A phenylalanine, its ring offered from a strand beside a short helix, was the most distinctive residue at this site on a DUF3850 domain-containing protein from Bifidobacterium.

Target sequence: MKFMKIVKAKIRPEIFELIESGRKRFEVRSDDFEDASIIHYVSSETGETLGYYEIDEHQAEIHGGNADLLATVASVSPDTILECGLIDAPWRAYVAEIGYRIDDIGEWMEGAGE

Starting binder, a 68-residue minibinder: RRRRRRRRRRIRIIIPAEMLEALLRALKKGESRFESFVESFADHEDAEEIKRAISFLKRLLEHYRKNQ

Co-folded model of the target and the binder:
């Protein structure tokens, strides 16, 4: 039984700034988010934690996308999409909406244990 | 009370990329048609879950349009 799942994601700090400013509102990945409730962002440059964000319970799968389309959704460069292999077979991309920042992950986890 | 977290179902929308672009064009031309479509589910057994999924889709489409 799962109470909660946190997925870790490496992100370039300049892209994380887009999350903080509200410009990056969706996360895109090649693997299903499943029942994850939180993304734990770490800096791709230092490995340090940048923050924890909730993700919405509703998700999308985009099939047959291209680098420009997926880059627009994820607020990243098309080259980043290509490097992640998001348009290779089976060429489906999983999309989740980024929610609120969690300032105290310990406190949040205590509430989620309900 | 708002203690119903265990009842929230995950809703997944499967979208061919070409359909996403077509929906964007349609949304630009007729937002009232989109809302009429949502309203057509008002009597559906799962109406609230359907409305939330459609709301998510609309936010995704608006984000895409804004960032093209």
């Amino acid at each position: 039984m799962k109470f909660m799942k946190i997925v870790k994601a490496k992100i370039r700090p300049e892209i994380f700034e887009l999350i903080e400013s509200g410009r990056k509102r969706f996360e895109v990945r090649s693997d299903d988010f499943e029942d994850a409730s939180i993304i734990h962002y770490v800096s791709s440059e230092t490995g340090e934690t940048l923050g924890y964000y909730e993700i919405d319970e509703h998700q999308a799968e985009i099939h047959g996308g291209n680098a420009d389309l997926l880059a627009t959704v994820a607020s990243v460069s098309p080259d980043t999409i290509l490097e992640c292999g998001l348009i290779d077979a089976p060429w489906r991309a999983y999309v989740a909406e980024i929610g609120y920042r969690i300032d105290d992950i310990g406190e949040w986890m205590e509430g989620a244990g309900e | 009370r708002r203690r119903r977290r265990r009842r929230r179902r995950r809703i997944r929308i499967i979208i061919p990329a070409e359909m996403l672009e077509a929906l964007l064009r349609a949304l630009k031309k007729g937002e009232s048609r989109f809302e009429s479509f949502v309203e057509s589910f008002a009597d559906h057994e799962d109406a609230e879950e359907i409305k939330r999924a459609i709301s998510f889709l609309k936010r995704l489409l608006e984000h895409y349009r804004k960032n093209q």

That ring was the target's F26, and the binder's third helix laid F56, L60 and H63 against it. The binder's second strand paired with the target's Q59 to H63 through backbone hydrogen bonds, while its arginines reached nearby acidic residues. Nothing was measured in the lab: all structures were computed, and each effect was judged from the predicted interface.

The I15→V, P16→T variant was predicted to bind far more strongly than the start and became the current lead. V15 kept the backbone hydrogen bonds to the target's E61 and H63 and added packing on its I62, whereas T16, like the proline, only grazed target H63. Binder I11 lost its hold on target H58 and Q59, and Y64 left target V73. Valine and threonine both suit a strand, so the pairing may have settled better, but neither mutation was tested alone.

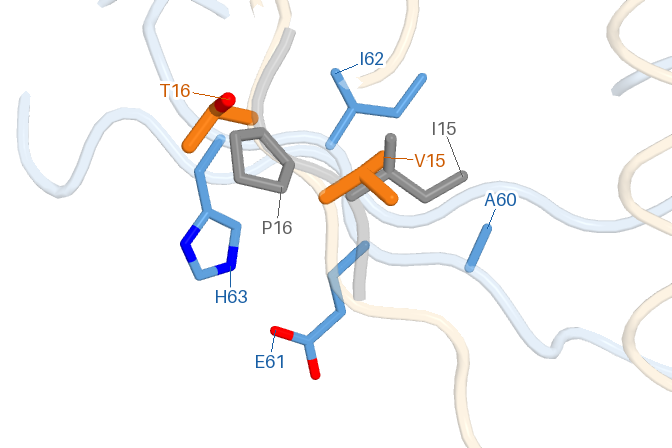
I15→V and P16→T beside target A60, E61, I62 and H63, with old side chains gray, new ones orange and target residues blue. Throughout, dashed lines are the polar contacts of just the one model drawn; some don't hold up in repeat predictions, and the text doesn't count them.

Following I13→L, A17→L and Q68→H, the binder was expected to bind more weakly than the current lead. L13 kept its backbone bond to target E61 but lost the one to Q59, and L17 traded a backbone bond to target H63 for packing on L69. Position 68 still only brushed target T72. The new hydrophobic contact apparently did not repay the loosened strand pairing.

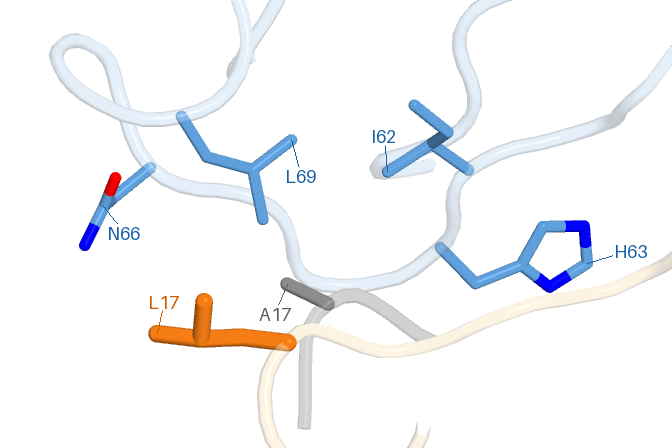
A17→L with target I62, H63, N66 and L69.

Carrying H63→Y and Y64→P, the modelled complex appeared less stable than the lead. The binder's histidine had packed on target F26 and V73 and hydrogen-bonded to the backbone of T72 and V73; tyrosine gave all that up to lie against target R25. P64 touched target F26, T72 and V73 but not L69, and proline tends to disrupt a helix. Renewed strand contacts at binder I11 did not compensate.

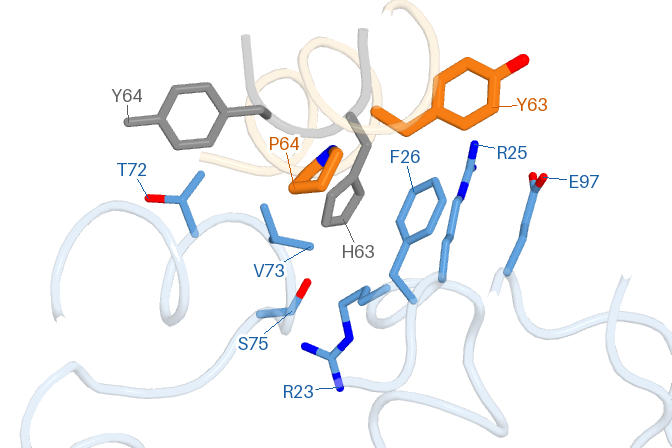
H63→Y and Y64→P near target R25, F26, T72 and V73.

The R52→Q, F56→H, Y64→R mutant was classed as sharply reducing predicted affinity. It had no reliable docked position, so its contacts could not be read. In the lead, R52 barely reached target E57, but F56 rested on target F26, Q59, A60 and E97, and Y64 on L69 and T72. Making both aromatic positions more polar at once was the likeliest cause.

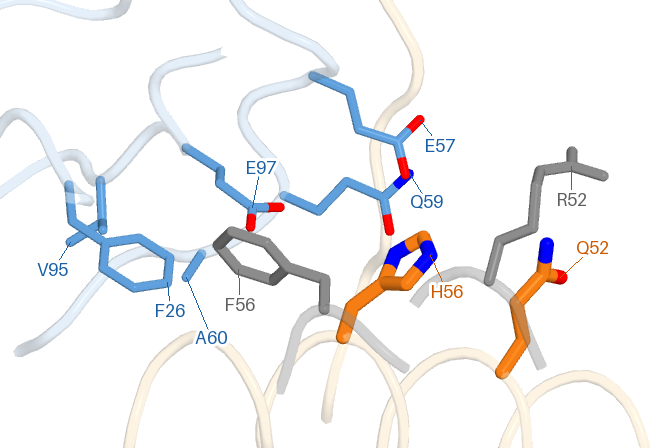
F56→H and R52→Q laid onto the earlier design's pose, near target F26, E57, Q59, A60 and E97.

The I11→R, Q68→R variant probably bound less strongly, going by the prediction. R11 made backbone bonds to target E57 and Q59 and packed on H58, where isoleucine had hardly touched. Binder R52 also gained a salt bridge to target E57, and position 68 stayed marginal. These added contacts did not explain the decline.

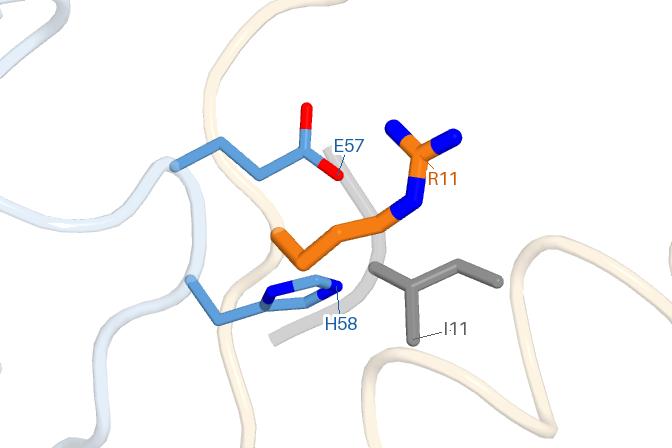
I11→R beside target E57 and H58.

After R12→Y, V15→W and A17→F, computed binding was weaker than the lead's. Y12 hydrogen-bonded to target D32 but gave up the salt bridges to D32 and E61. W15 lost the packing on target I62, while F17 spread across target I62, G64, G65, N66 and L69. Elsewhere, binder I13 lost its backbone bond to target Q59, and binder H63 its bonds to T72 and V73. The three large rings may have nudged the whole binder out of its seat.

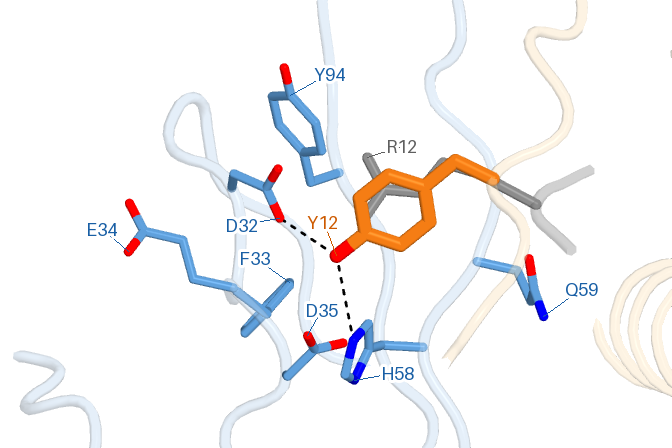
R12→Y among target D32, E34, Q59 and Y94.

With I14→R and T16→I, the complex looked less stable in the model. R14 formed a salt bridge with target E61 but no longer packed on target H63, and binder R12 stopped packing on E61. I16 barely met the target, as before. An exposed salt bridge is often worth little, and this one may not have covered the lost packing.

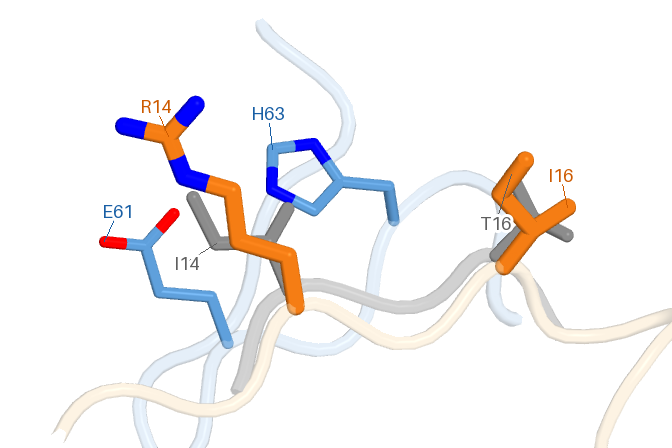
I14→R and T16→I opposite target E61 and H63.

The combination of L20→D and F56→Y counted as a large loss of predicted affinity, and the model could not place the binder with confidence. L20 had packed on target L69, a poor neighbour for a charged carboxylate. Tyrosine added a hydroxyl to the ring that had sat against target F26 and A60. Either mutation could have been responsible.

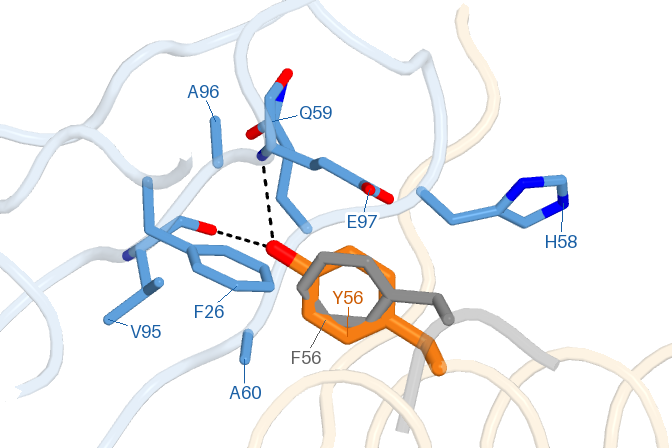
F56→Y near target F26, Q59, A60, V95 and E97.

The I11→F, V15→I, A53→S variant was predicted to bind less strongly. F11 packed on target E57 and H58 and made backbone bonds to E57 and Q59. The restored I15 kept all of valine's contacts, including target I62, and S53 just reached target H58. Only binder L60's packing on target V73 disappeared, so the contacts offered little explanation.

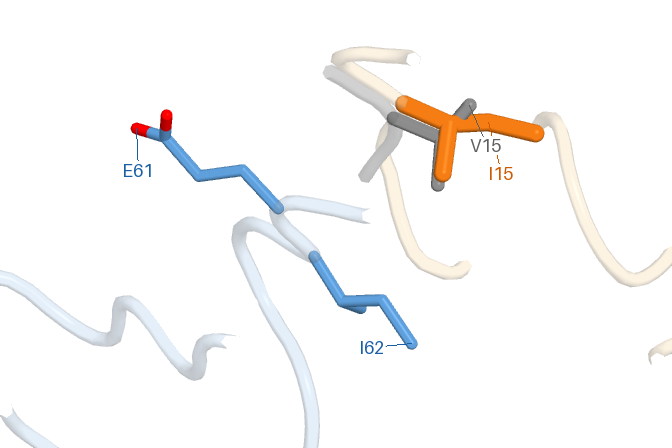
V15→I beside target E61 and I62.

Following R52→H and R59→H, modelled binding weakened. H52 picked up packing on target H58, but H59 replaced arginine's salt bridge to target E97 with a hydrogen bond. Histidine is shorter and mostly uncharged, and probably made a poorer partner for that glutamate.

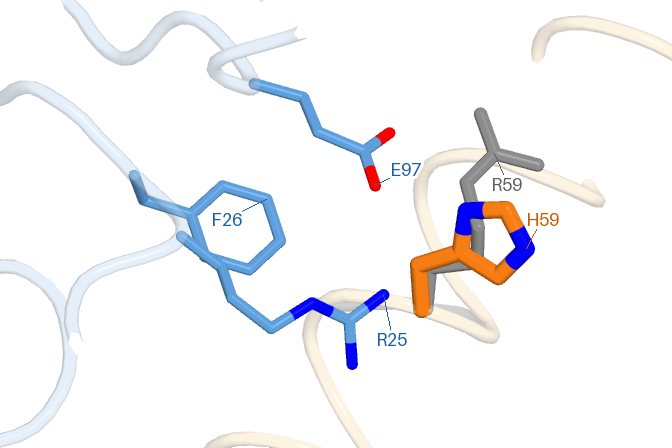
R59→H with target R25, F26 and E97.

Carrying R12→I, L23→F and D43→G, the predicted complex appeared more stable, and this became the current lead. I12 gave up the salt bridges to target D32 and E61 and packed on Q59. Binder R10 took over D32, also packing on target E34 and hydrogen-bonding to Q59, while I14 left target H63 and F56 left E97. Neither F23 nor G43 held a target contact. Isoleucine's preference for strands may have helped, as may changes within the binder's fold; the bridges from position 12 were evidently dispensable.

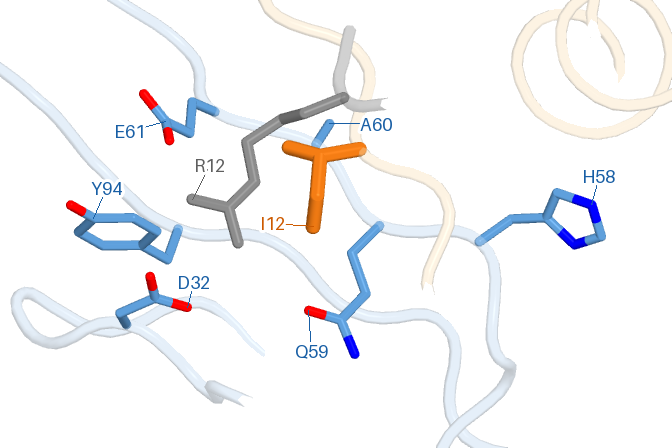
R12→I among target D32, Q59, A60 and E61.

The A17→E, R59→Y mutant fell well below the new lead in predicted affinity, with no dependable binding mode. A17 had made a backbone bond to target H63, and R59 the salt bridge to target E97. Glutamate brought bulk and negative charge to the end of the paired strand, while tyrosine removed the charge complementing E97. Both plausibly contributed.

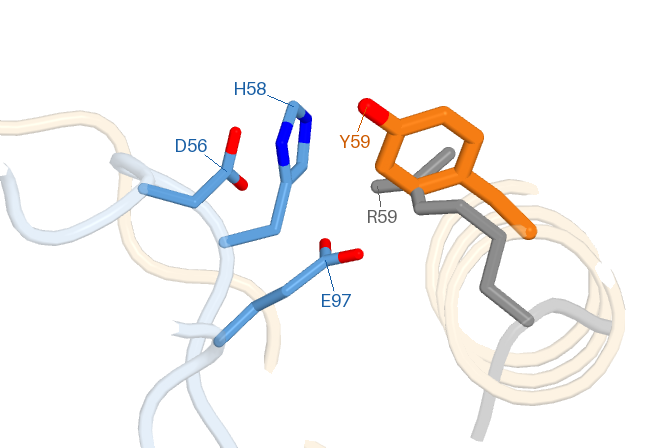
R59→Y laid onto the earlier design's pose, near target D56, H58 and E97.

The F41→Y, A42→L variant was computed to bind more strongly and took over as the current lead. Both positions lay in the binder's second helix and had no steady target contact before or after. Elsewhere, binder R10 packed on target E57, R52 formed a salt bridge with it, and F56 regained target E97, while L20 slipped off target L69. The effect was presumably indirect, perhaps through how the binder's helices packed together.

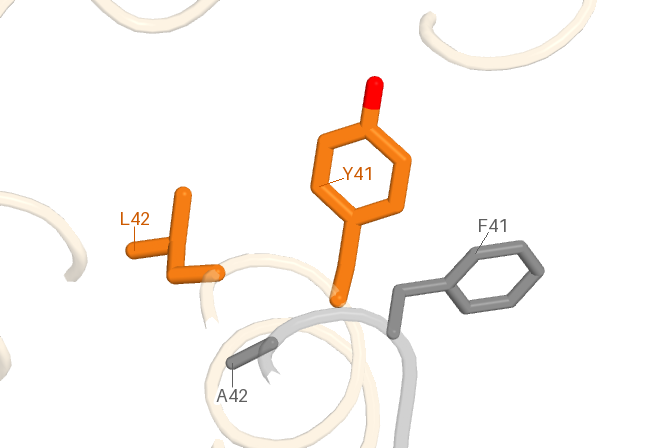
F41→Y and A42→L, with no target residue close enough to draw.

After R10→K, R52→K and L60→M, the binder was expected to hold the target more weakly. K10 kept the salt bridge to target D32 and the bond to E34's backbone, but lost the hydrogen bond to Q59 and the packing on E57. K52 lost the bridge to target E57. M60 added target V95 to leucine's contacts with F26 and V73. Lysine offers fewer hydrogen-bond donors than arginine, which may have mattered, though the flexible methionine could also have carried a cost.

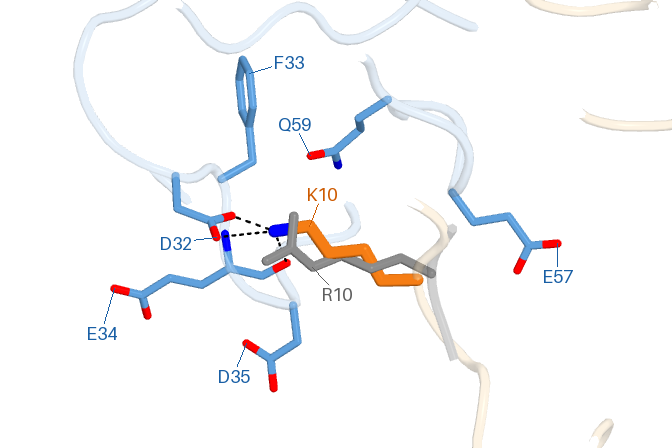
R10→K near target D32, E34, E57 and Q59.

With R8→T, I11→V and R52→L, the modelled complex appeared about as stable as the lead, which was retained. T8 lost a glancing contact with target D35, and V11 reproduced isoleucine's backbone bonds to target E57 and Q59 and its packing on H58. L52 stayed on target H58 without the bridge to E57, and binder F56 left target E97. The bridge from position 52 therefore seemed inessential, and an unlikely sole cause of the lysine variant's decline.

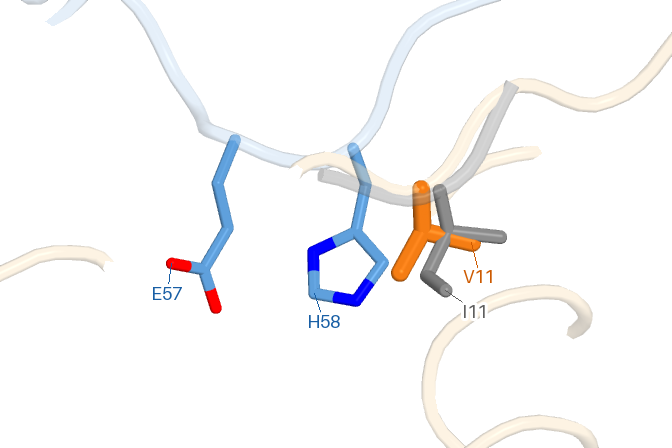
I11→V beside target E57 and H58.

The T16→A, R52→H, F56→L mutant was classed as lowering predicted affinity. A16 remained peripheral, and H52 exchanged the bridge to target E57 for a hydrogen bond to H58. L56 kept target H58 and Q59 but no longer reached A60 or E97. Binder V15 lost target I62 and I11 its backbone bond to E57, although I14 and L20 recovered contacts. Leucine may have been too small to fill the ring's place.

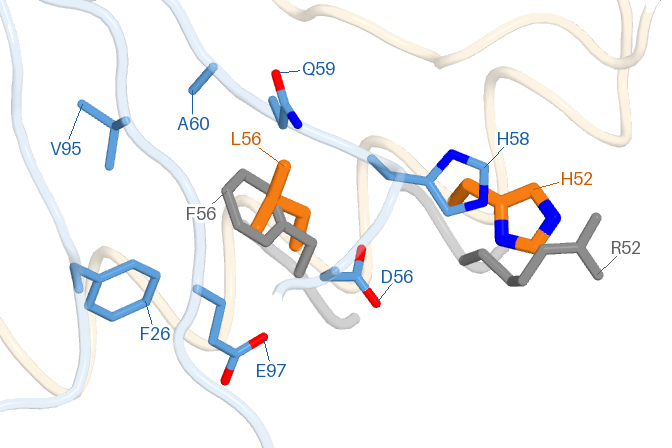
F56→L and R52→H near target F26, H58, Q59, A60 and E97.

The R9→G, M19→E, E21→L variant was predicted to bind more strongly and became the current lead. L21 packed on target L69, a hydrophobic neighbour the glutamate had barely touched. G9 and E19 made no steady target contact. The binder's arginines also rearranged: R5 bridged to target D32 and E61 and R7 to D32, while R10 let go of D32 and E34. Glycine may have let the chain turn to allow this, but its share could not be separated from the leucine's.

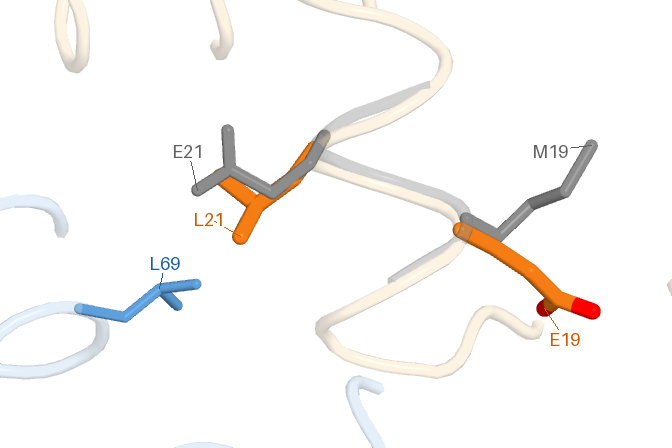
E21→L and M19→E with target L69.

That variant was the best overall, with a confidently modelled interface and much stronger predicted binding than the start. It carried R9→G, R12→I, I15→V, P16→T, M19→E, E21→L, L23→F, F41→Y, A42→L and D43→G.

Final binder: RRRRRRRRGRIIIIVTAEELLAFLRALKKGESRFESFVESYLGHEDAEEIKRAISFLKRLLEHYRKNQ

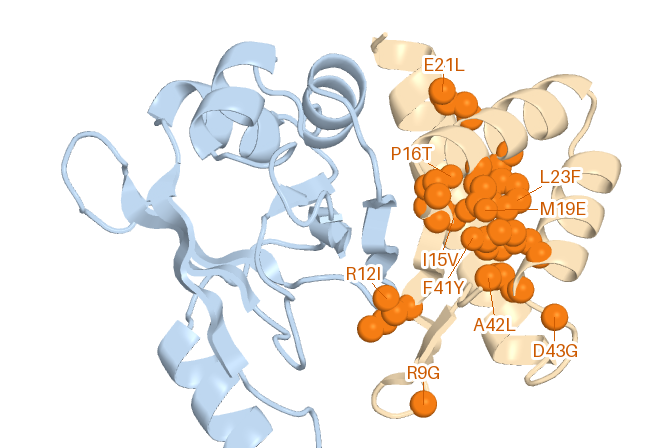
The whole final complex, with the target pale blue, the binder pale orange and side chains that differ from the start as orange spheres.

The predictions favored a binder that paired a strand with the target's Q59 to H63, using β-branched residues at binder positions 12 to 15, followed by a small alanine at 17. Around target L69 they favored nonpolar side chains, with leucines at binder 20 and 21 and tyrosine at 64. Target F26 was best covered by phenylalanine at binder 56, leucine at 60 and histidine at 63, the histidine also bonding to the backbone of target T72 and V73. Arginines suited the acidic rim, with binder R59 on target E97, and R5, R7 and R8 collectively serving target D32, D35 and E61. Individual bridges from binder 12 and 52 were expendable.

The predictions disfavored variants with larger residues at binder 17, tryptophan at 15, aspartate at 20, proline at 64, or replacements for F56, R59 and H63. Because mutations always came in groups, these preferences remained inferences. Extra contacts alone did not ensure better predicted binding, whereas changes away from the interface could improve it.